# Varying a nanobody against a Spirosomataceae signal transducing protein

The target was a signal transducing protein from Spirosomataceae, or possibly one domain of it.

Target sequence: MTGWIKIFESENTIKVELAKAYLVDEHQIEVVVLNKQASSYNNLFGLSELYVHVSKAVLAKFLLENEGRISDVLN

Starting nanobody (VHH) sequence: EVQLLESGGGEVQPGGSLRLSCAASGSTISDYDMSWYRQAPGKQREWVSTILPSGETNYAESVKGRFTISRDNAKNTLYLQMSSLRAEDTAVYYCARGNSLSERSRDGGLYWGQGTLVTVKP

Predicted structure:
């Protein structure tokens, strides 16, 4: 998608969905999650990727890394 | 160690042009999302433009059509060509290297340069 960039990824889909909920619900930042668990046999673990628009990418990363309860729980 | 060094700022009249440069070391900029941000006195730092590893470019609406982001991979240098400059473009301009946060890689994080001042005077 033009103008969208991955800012977070995890093999634990729950962590990605929690990060999405935090960004959308508390900060009104649009998020797209791409799930790659079902793409092939070699990806049995799966990988969930969280995308935001580049204009919000630095803010979203800062929020996940430093200010959000999601960051603390996920670590 | 990643270092980003901006240059090319200065004073210019409204309608003028400048080209900003960001020389990078310790990281191959073509592998990362590279951005320009700016901060006017008393204001928050705001996003200006980004170029992705794919070569895709994106711009803030306020600069679209006037600014062009580019890179020279051989020189490991990011550029911002600014034209039709206006008083509201006066700010310190920062170069930034970004990457996604990942549990699998320590190559995440955000790196900033020290900034270069652009002043558009009436």
């Amino acid at each position: 998608m033009t103008g969208w960039i991955k800012i977070f990824e995890s093999e634990n889909t729950i962590k990605v969905e929690l990060a999405k909920a935090y960004l959308v619900d508390e900060h009104q930042i649009e998020v797209v999650v791409l799930n790659k668990q079902a793409s092939s046999y070699n990806n049995l673990f799966g990988l969930s990727e969280l995308y935001v628009h580049v204009s919000k990418a630095v803010l979203a990363k800062f929020l996940l890394e430093n200010e959000g309860r999601i960051s603390d729980v996920l670590n | 160690e990643v270092q980003l060094l901006e240059s090319g700022g200065g004073e210019v009249q409204p309608g003028g042009s400048l080209r900003l440069s960001c020389a990078a070391s310790g990281s191959t900029i073509s592998d990362y999302d590279m951005s320009w941000y700016r901060q006017a006195p008393g204001k928050q730092r705001e996003w200006v433009s980004t170029i992705l590893p794919s070569g895709e470019t994106n711009y803030a609406e306020s600069v679209k059509g006037r600014f062009t982001i580019s890179r020279d991979n051989a020189k490991n240098t990011l550029y911002l060509q600014m034209s039709s400059l206006r008083a509201e473009d006066t700010a310190v301009y920062y170069c930034a290297r970004g990457n996604s946060l990942s549990e699998r890689s320590r190559d995440g994080g955000l790196y900033w340069g020290q900034g270069t001042l652009v002043t558009v005077k009436p």

The site combined the target's N-terminal stretch, including a strand from W4 to E9, with a helical surface bearing V54, S55, V58, K61 and E65. The nanobody set its framework against the helical surface, CDR1 against the strand, and CDR2 and CDR3 across both.

Each step compared a variant with the template, meaning the best design up to that point. All replacements were in the binder, and numbering is sequential along each chain, not by an antibody scheme. Nothing here was measured: every structure and outcome was computed.

## Step 1: E103H

E103H made predicted binding weaker. In CDR3, E103 had formed a hydrogen bond with target S10 and a salt bridge with target K15, whereas the variant could not be placed reliably. Histidine lacks the negative charge, which may have mattered in this template.

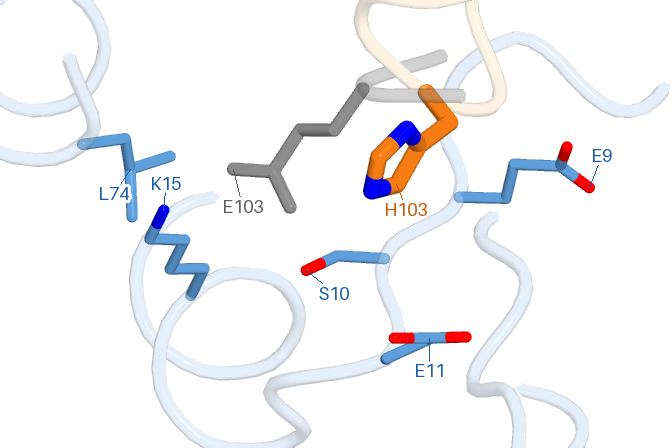
E103H overlaid on the template's pose, with the old side chain gray, the new one orange, and target residues including S10 and K15 blue. Throughout, dashed lines are the polar contacts of just the one model drawn; a bond that most other predictions lack is treated as absent in the text.

## Step 2: G98Y

When introduced into this binder, G98Y had essentially no effect on predicted binding, so the template stayed. The CDR3 glycine had only grazed target K61, while tyrosine lay against target A57, V58 and K61, and binder W47 gained contact with target H53. However, binder S100 left target K6 and I7, and binder L101 lost its backbone hydrogen bond with I7. Gains on the helix plausibly offset losses on the strand.

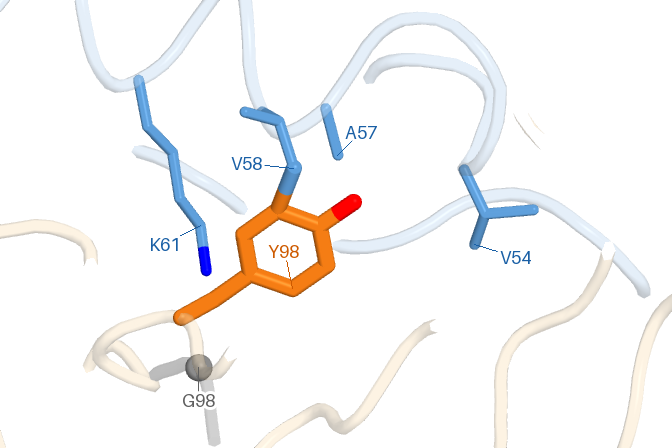
G98Y beside target V54, A57, V58 and K61.

## Step 3: E103S

E103S versus the template gave the predicted advantage to the template. Serine is short and neutral, unable to reproduce the salt bridge to target K15, and no dependable binding mode emerged. With the rest of the loop unchanged, glutamate again seemed useful.

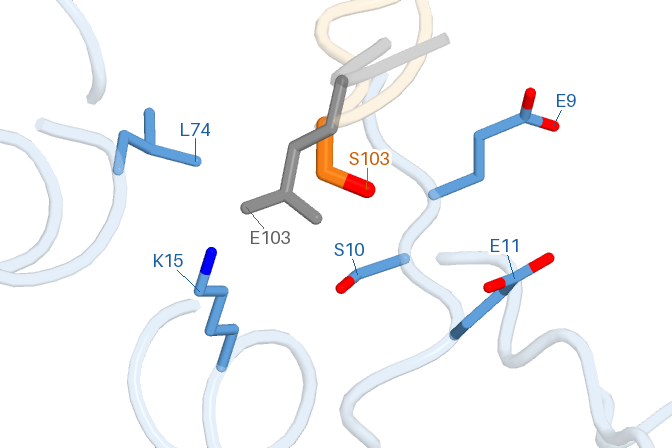
E103S near target S10, E11 and K15.

## Step 4: L110S

L110S weakened modelled binding. Late in CDR3, L110 had rested against target V58; with serine, the binder's placement became uncertain. Serine may have offered too little nonpolar surface to the valine.

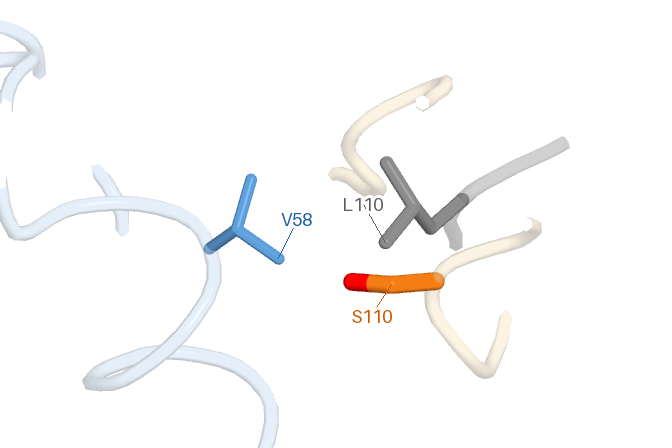
L110S beside target V58.

## Step 5: N99Y

In this binder, N99Y was predicted to impair binding. N99 in CDR3 had a backbone hydrogen bond to target K61, and the variant yielded no trustworthy complex. Since that bond did not use the asparagine side chain, the bulky ring perhaps disturbed the loop's fit.

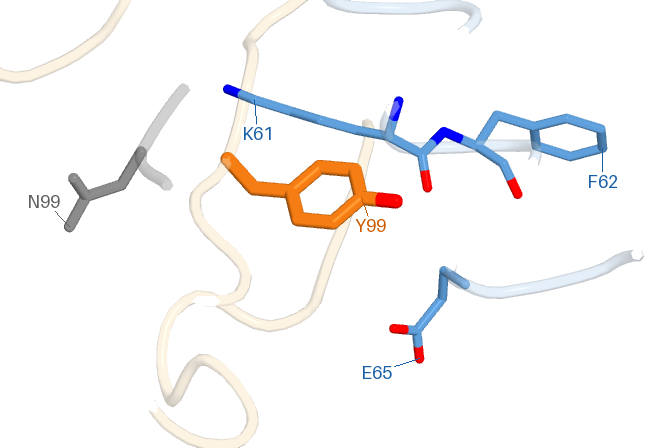
N99Y near target K61, F62 and E65.

## Step 6: E56R

Between E56R and the template, the prediction favored the template. E56 in CDR2 had touched target T2 and hydrogen-bonded to the backbone of target G3. The variant had no clear orientation, possibly because arginine's side chain donates hydrogen bonds where glutamate's accepts them.

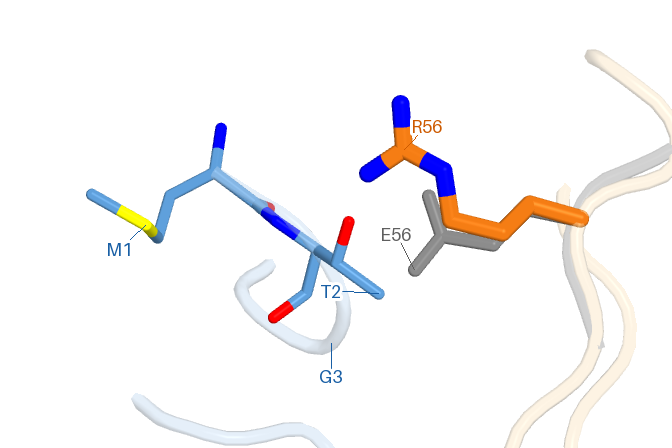
E56R overlaid on the template's pose, with target M1, T2 and G3.

## Step 7: S102V, E103D and R104N

Together, S102V, E103D and R104N made computed binding weaker. Binder S102 had hydrogen-bonded to target E9, while binder E103 and R104 had formed salt bridges with target K15 and E11, respectively. The replacements removed a hydroxyl, shortened an acid and dropped a positive charge. No reliable complex resulted, and the blame could not be assigned to any one change.

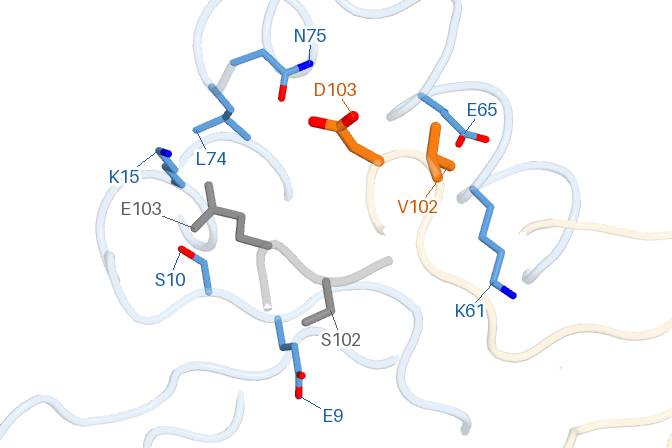
S102V and E103D overlaid on the template's pose, near target E9, S10 and K15.

## Step 8: L110T

When introduced into this binder, L110T improved predicted binding, and the variant became the template. Leucine had leaned on target V58, whereas threonine only brushed target V58 and K61, so the contacts did not explain the gain. Threonine's branched shape, which serine lacks, may have supported the loop while keeping a methyl group near the valine.

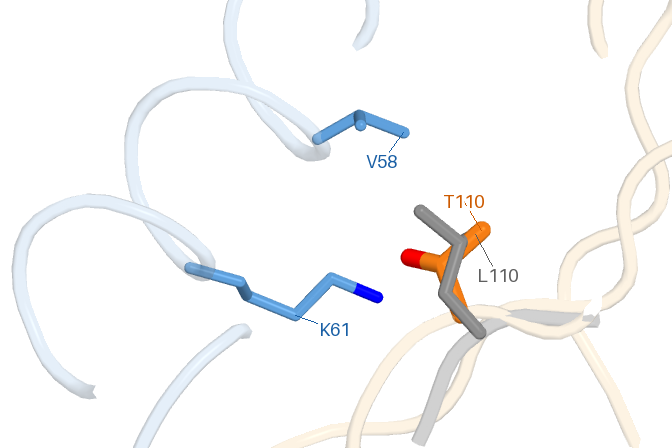
L110T beside target V58 and K61.

## Step 9: S100R

Set against the new template, S100R lost on predicted binding. Binder S100 had sat against target K6 and I7, but the arginine variant found no convincing placement. A long, positive side chain may have been awkward so near the strand and its lysine.

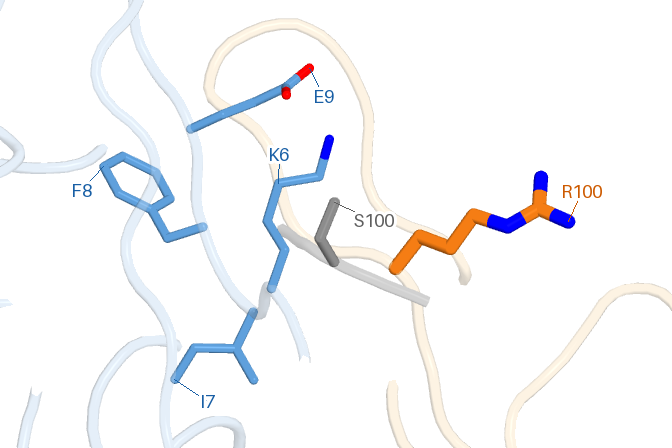
S100R along target K6, I7, F8 and E9.

## Step 10: L101F

L101F reduced the expected binding strength. Binder L101 had bridged both halves of the site, pairing its backbone with those of target I7 and E9 and nestling among target F8, K61, L64 and E65. The variant's geometry was uncertain, suggesting that a larger, rigid ring fitted that space poorly.

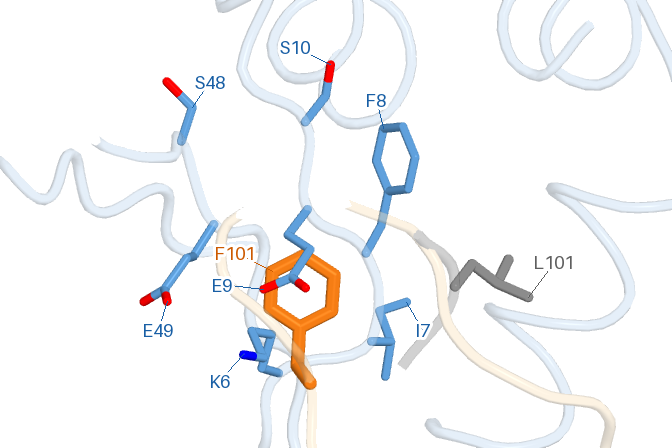
L101F overlaid on the template's pose, near target I7, F8 and E9.

## Step 11: S100V

Placed in this binder, S100V improved modelled binding and joined L110T in the template. Valine kept serine's contacts with target K6 and I7 and added F8 and E9, while binder E103 shifted its packing from target K15 to S10. Valine favors an extended backbone and adds nonpolar surface, both of which probably suited the neighboring target strand.

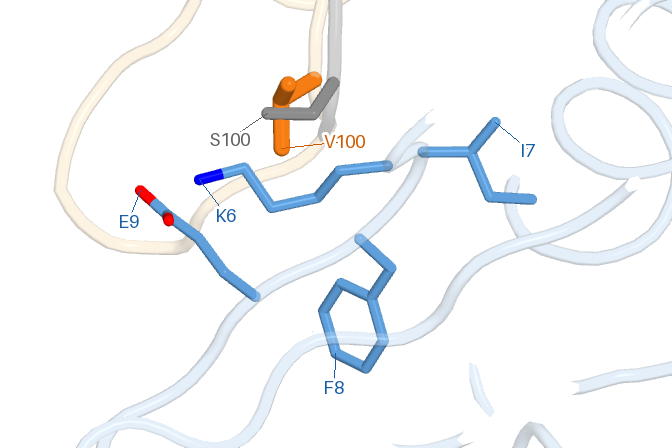
S100V along target K6, I7, F8 and E9.

## Step 12: G108Y

G108Y versus the template gave a large predicted advantage to the template. G108 in CDR3 had lightly touched target K61 and E65, and tyrosine made no lasting contact with the target. The loop may have needed glycine's small size or backbone freedom.

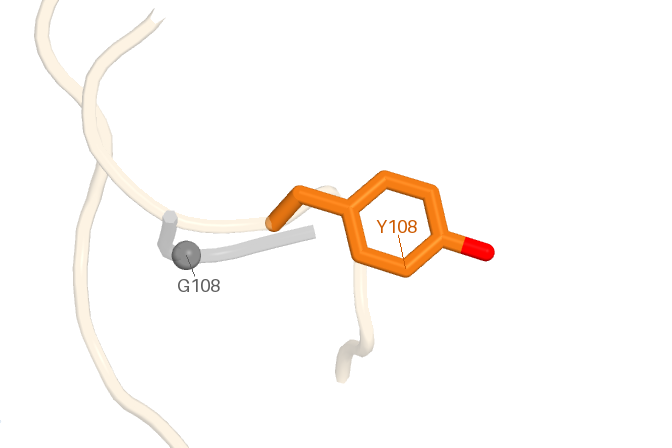
G108Y, with no target residue near enough to draw.

## Step 13: N99G, E103S and S105N

N99G, E103S and S105N together made predicted binding far stronger, and all three entered the template. Binder G99 retained the backbone hydrogen bond to target K61. Binder S103 gave up glutamate's interactions with target S10 and K15, and position 105 had no consistent target contact before or after.

These contacts did not account for the gain. One possibility is that the altered loop settled more comfortably and no longer needed the K15 salt bridge. E103S alone had fared worse in step 3, a reminder to judge replacements in their context.

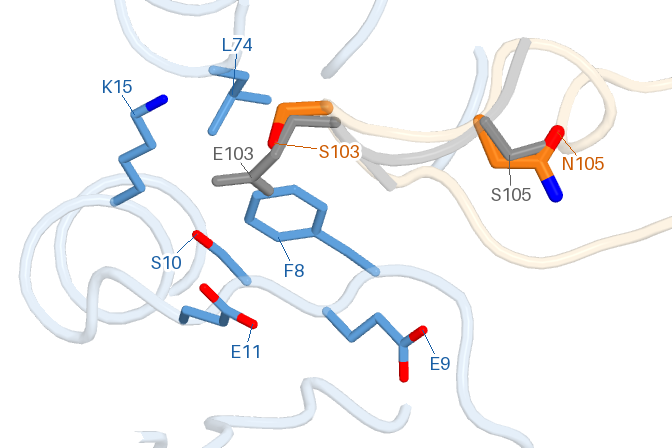
E103S and S105N, with target residues including S10, E11 and K15.

## Step 14: G108N

When introduced into this binder, G108N severely impaired predicted binding. Binder G108 now had a backbone hydrogen bond to target K61, but asparagine kept it, leaving the loss unexplained by contacts. As with tyrosine, a side chain here may have strained the loop.

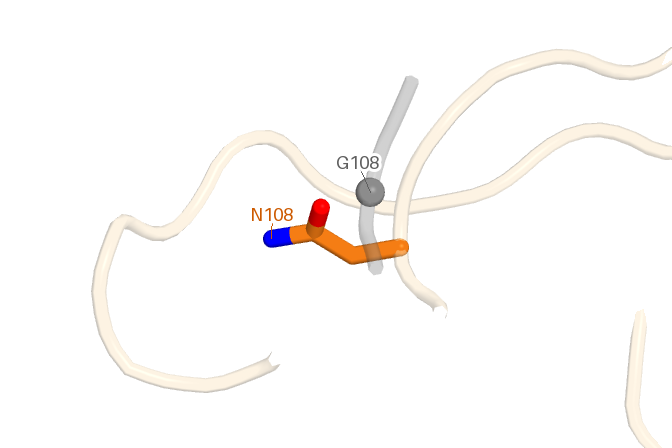
G108N, with no target residue close enough to appear.

## Step 15: N105S

N105S against the template was roughly a predicted tie, and N105 stayed. Neither side chain engaged the target steadily. Because this undid one part of step 13, it suggested that the gain there came from N99G, alone or with E103S.

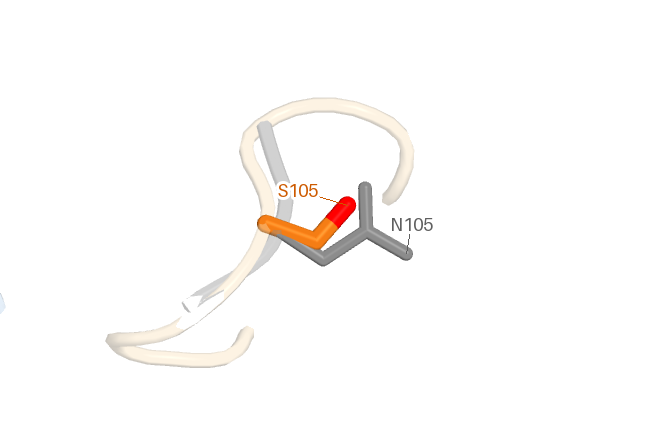
N105S, with no target residue within drawing range.

## Step 16: G98W

G98W made computed binding far weaker. Where glycine had skimmed target K61, tryptophan pressed against target I5, A57, V58 and K61. Binder S103 and T110 also gained hydrogen bonds to target S10 and K61, respectively. Yet binder W47, T50 and L52 lost their respective contacts with target S55, V54 and I5. The large ring probably shifted the nanobody at the expense of its framework and CDR2 packing.

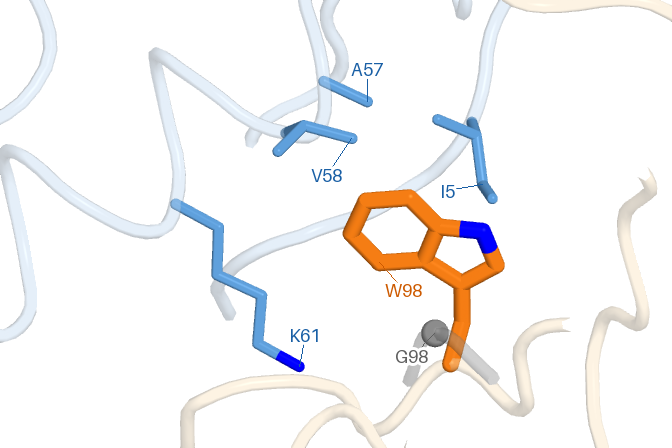
G98W beside target I5, A57, V58 and K61.

## Step 17: G98E, V100G and L101G

Introduced together, G98E, V100G and L101G greatly impaired modelled binding and left the complex poorly defined. Binder V100 had covered the target strand, L101 had linked strand and helix, and G98 had scarcely reached target K61. Stripping two hydrophobic side chains likely cost packing and loosened the loop, although the glutamate's effect could not be separated.

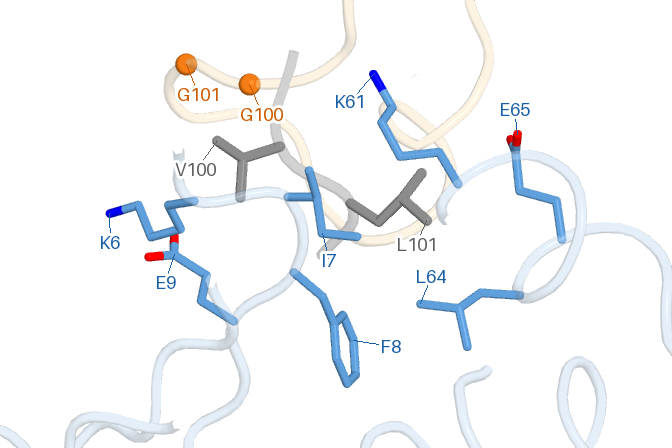
V100G and L101G overlaid on the template's pose, with target K6 to E9, K61, L64 and E65.

## Step 18: L52I

L52I and the template came out about even in predicted binding, so L52 remained. Both isomers contacted target I5 from CDR2, suggesting that nonpolar character mattered more there than exact branching.

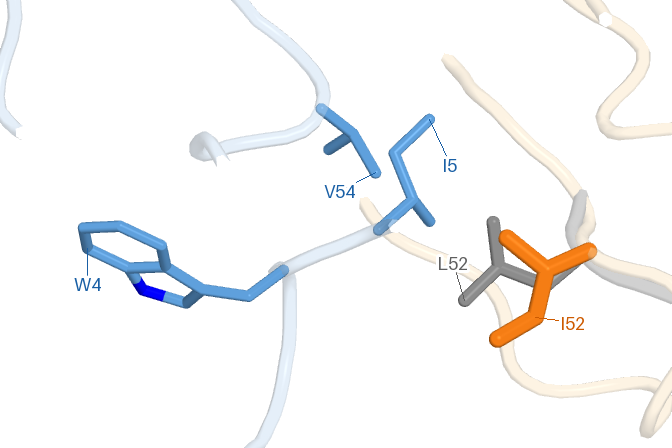
L52I near target W4, I5 and V54.

## The resulting design

The best design overall was the template from step 13, carrying N99G, S100V, E103S, S105N and L110T. It was predicted to bind far better than the starting nanobody, and its interface was modelled with confidence.

Final sequence: EVQLLESGGGEVQPGGSLRLSCAASGSTISDYDMSWYRQAPGKQREWVSTILPSGETNYAESVKGRFTISRDNAKNTLYLQMSSLRAEDTAVYYCARGGVLSSRNRDGGTYWGQGTLVTVKP

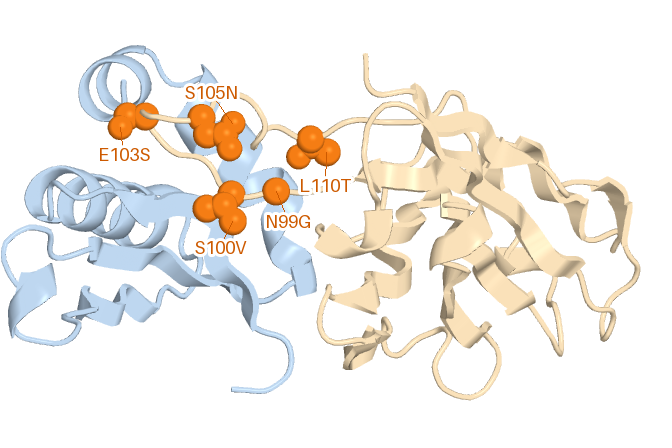
The final complex, with the target pale blue, the binder pale orange and side chains that differ from the start as orange spheres.

## What this target wants from a binder

The predictions favored a CDR3 fitted closely along the target strand. Valine at binder position 100 covered target K6 to E9, while leucine at 101 paired with the strand's backbone and reached the helix. Glycines at binder positions 99 and 108 supplied backbone hydrogen bonds to target K61, threonine was preferred at 110 beside target V58, and binder R104 paired its charge with target E11.

Around that loop, the aromatic framework residues Y37 and W112 met target V58, and binder W47, T50 and N58 gathered around target V54. Binder D33 and either leucine or isoleucine at 52 contacted target I5, while glutamate at 56 held the backbone of target G3.

The predictions disfavored arginine at binder positions 56 and 100, tryptophan at 98, tyrosine at 99, phenylalanine at 101, serine at 110, and both replacements of G108. Giving up binder E103 was tolerated only in designs that also carried G99. Above all, the predictions favored compact side chains that preserved the existing fit over bulky ones that added contacts in one place and broke them in another.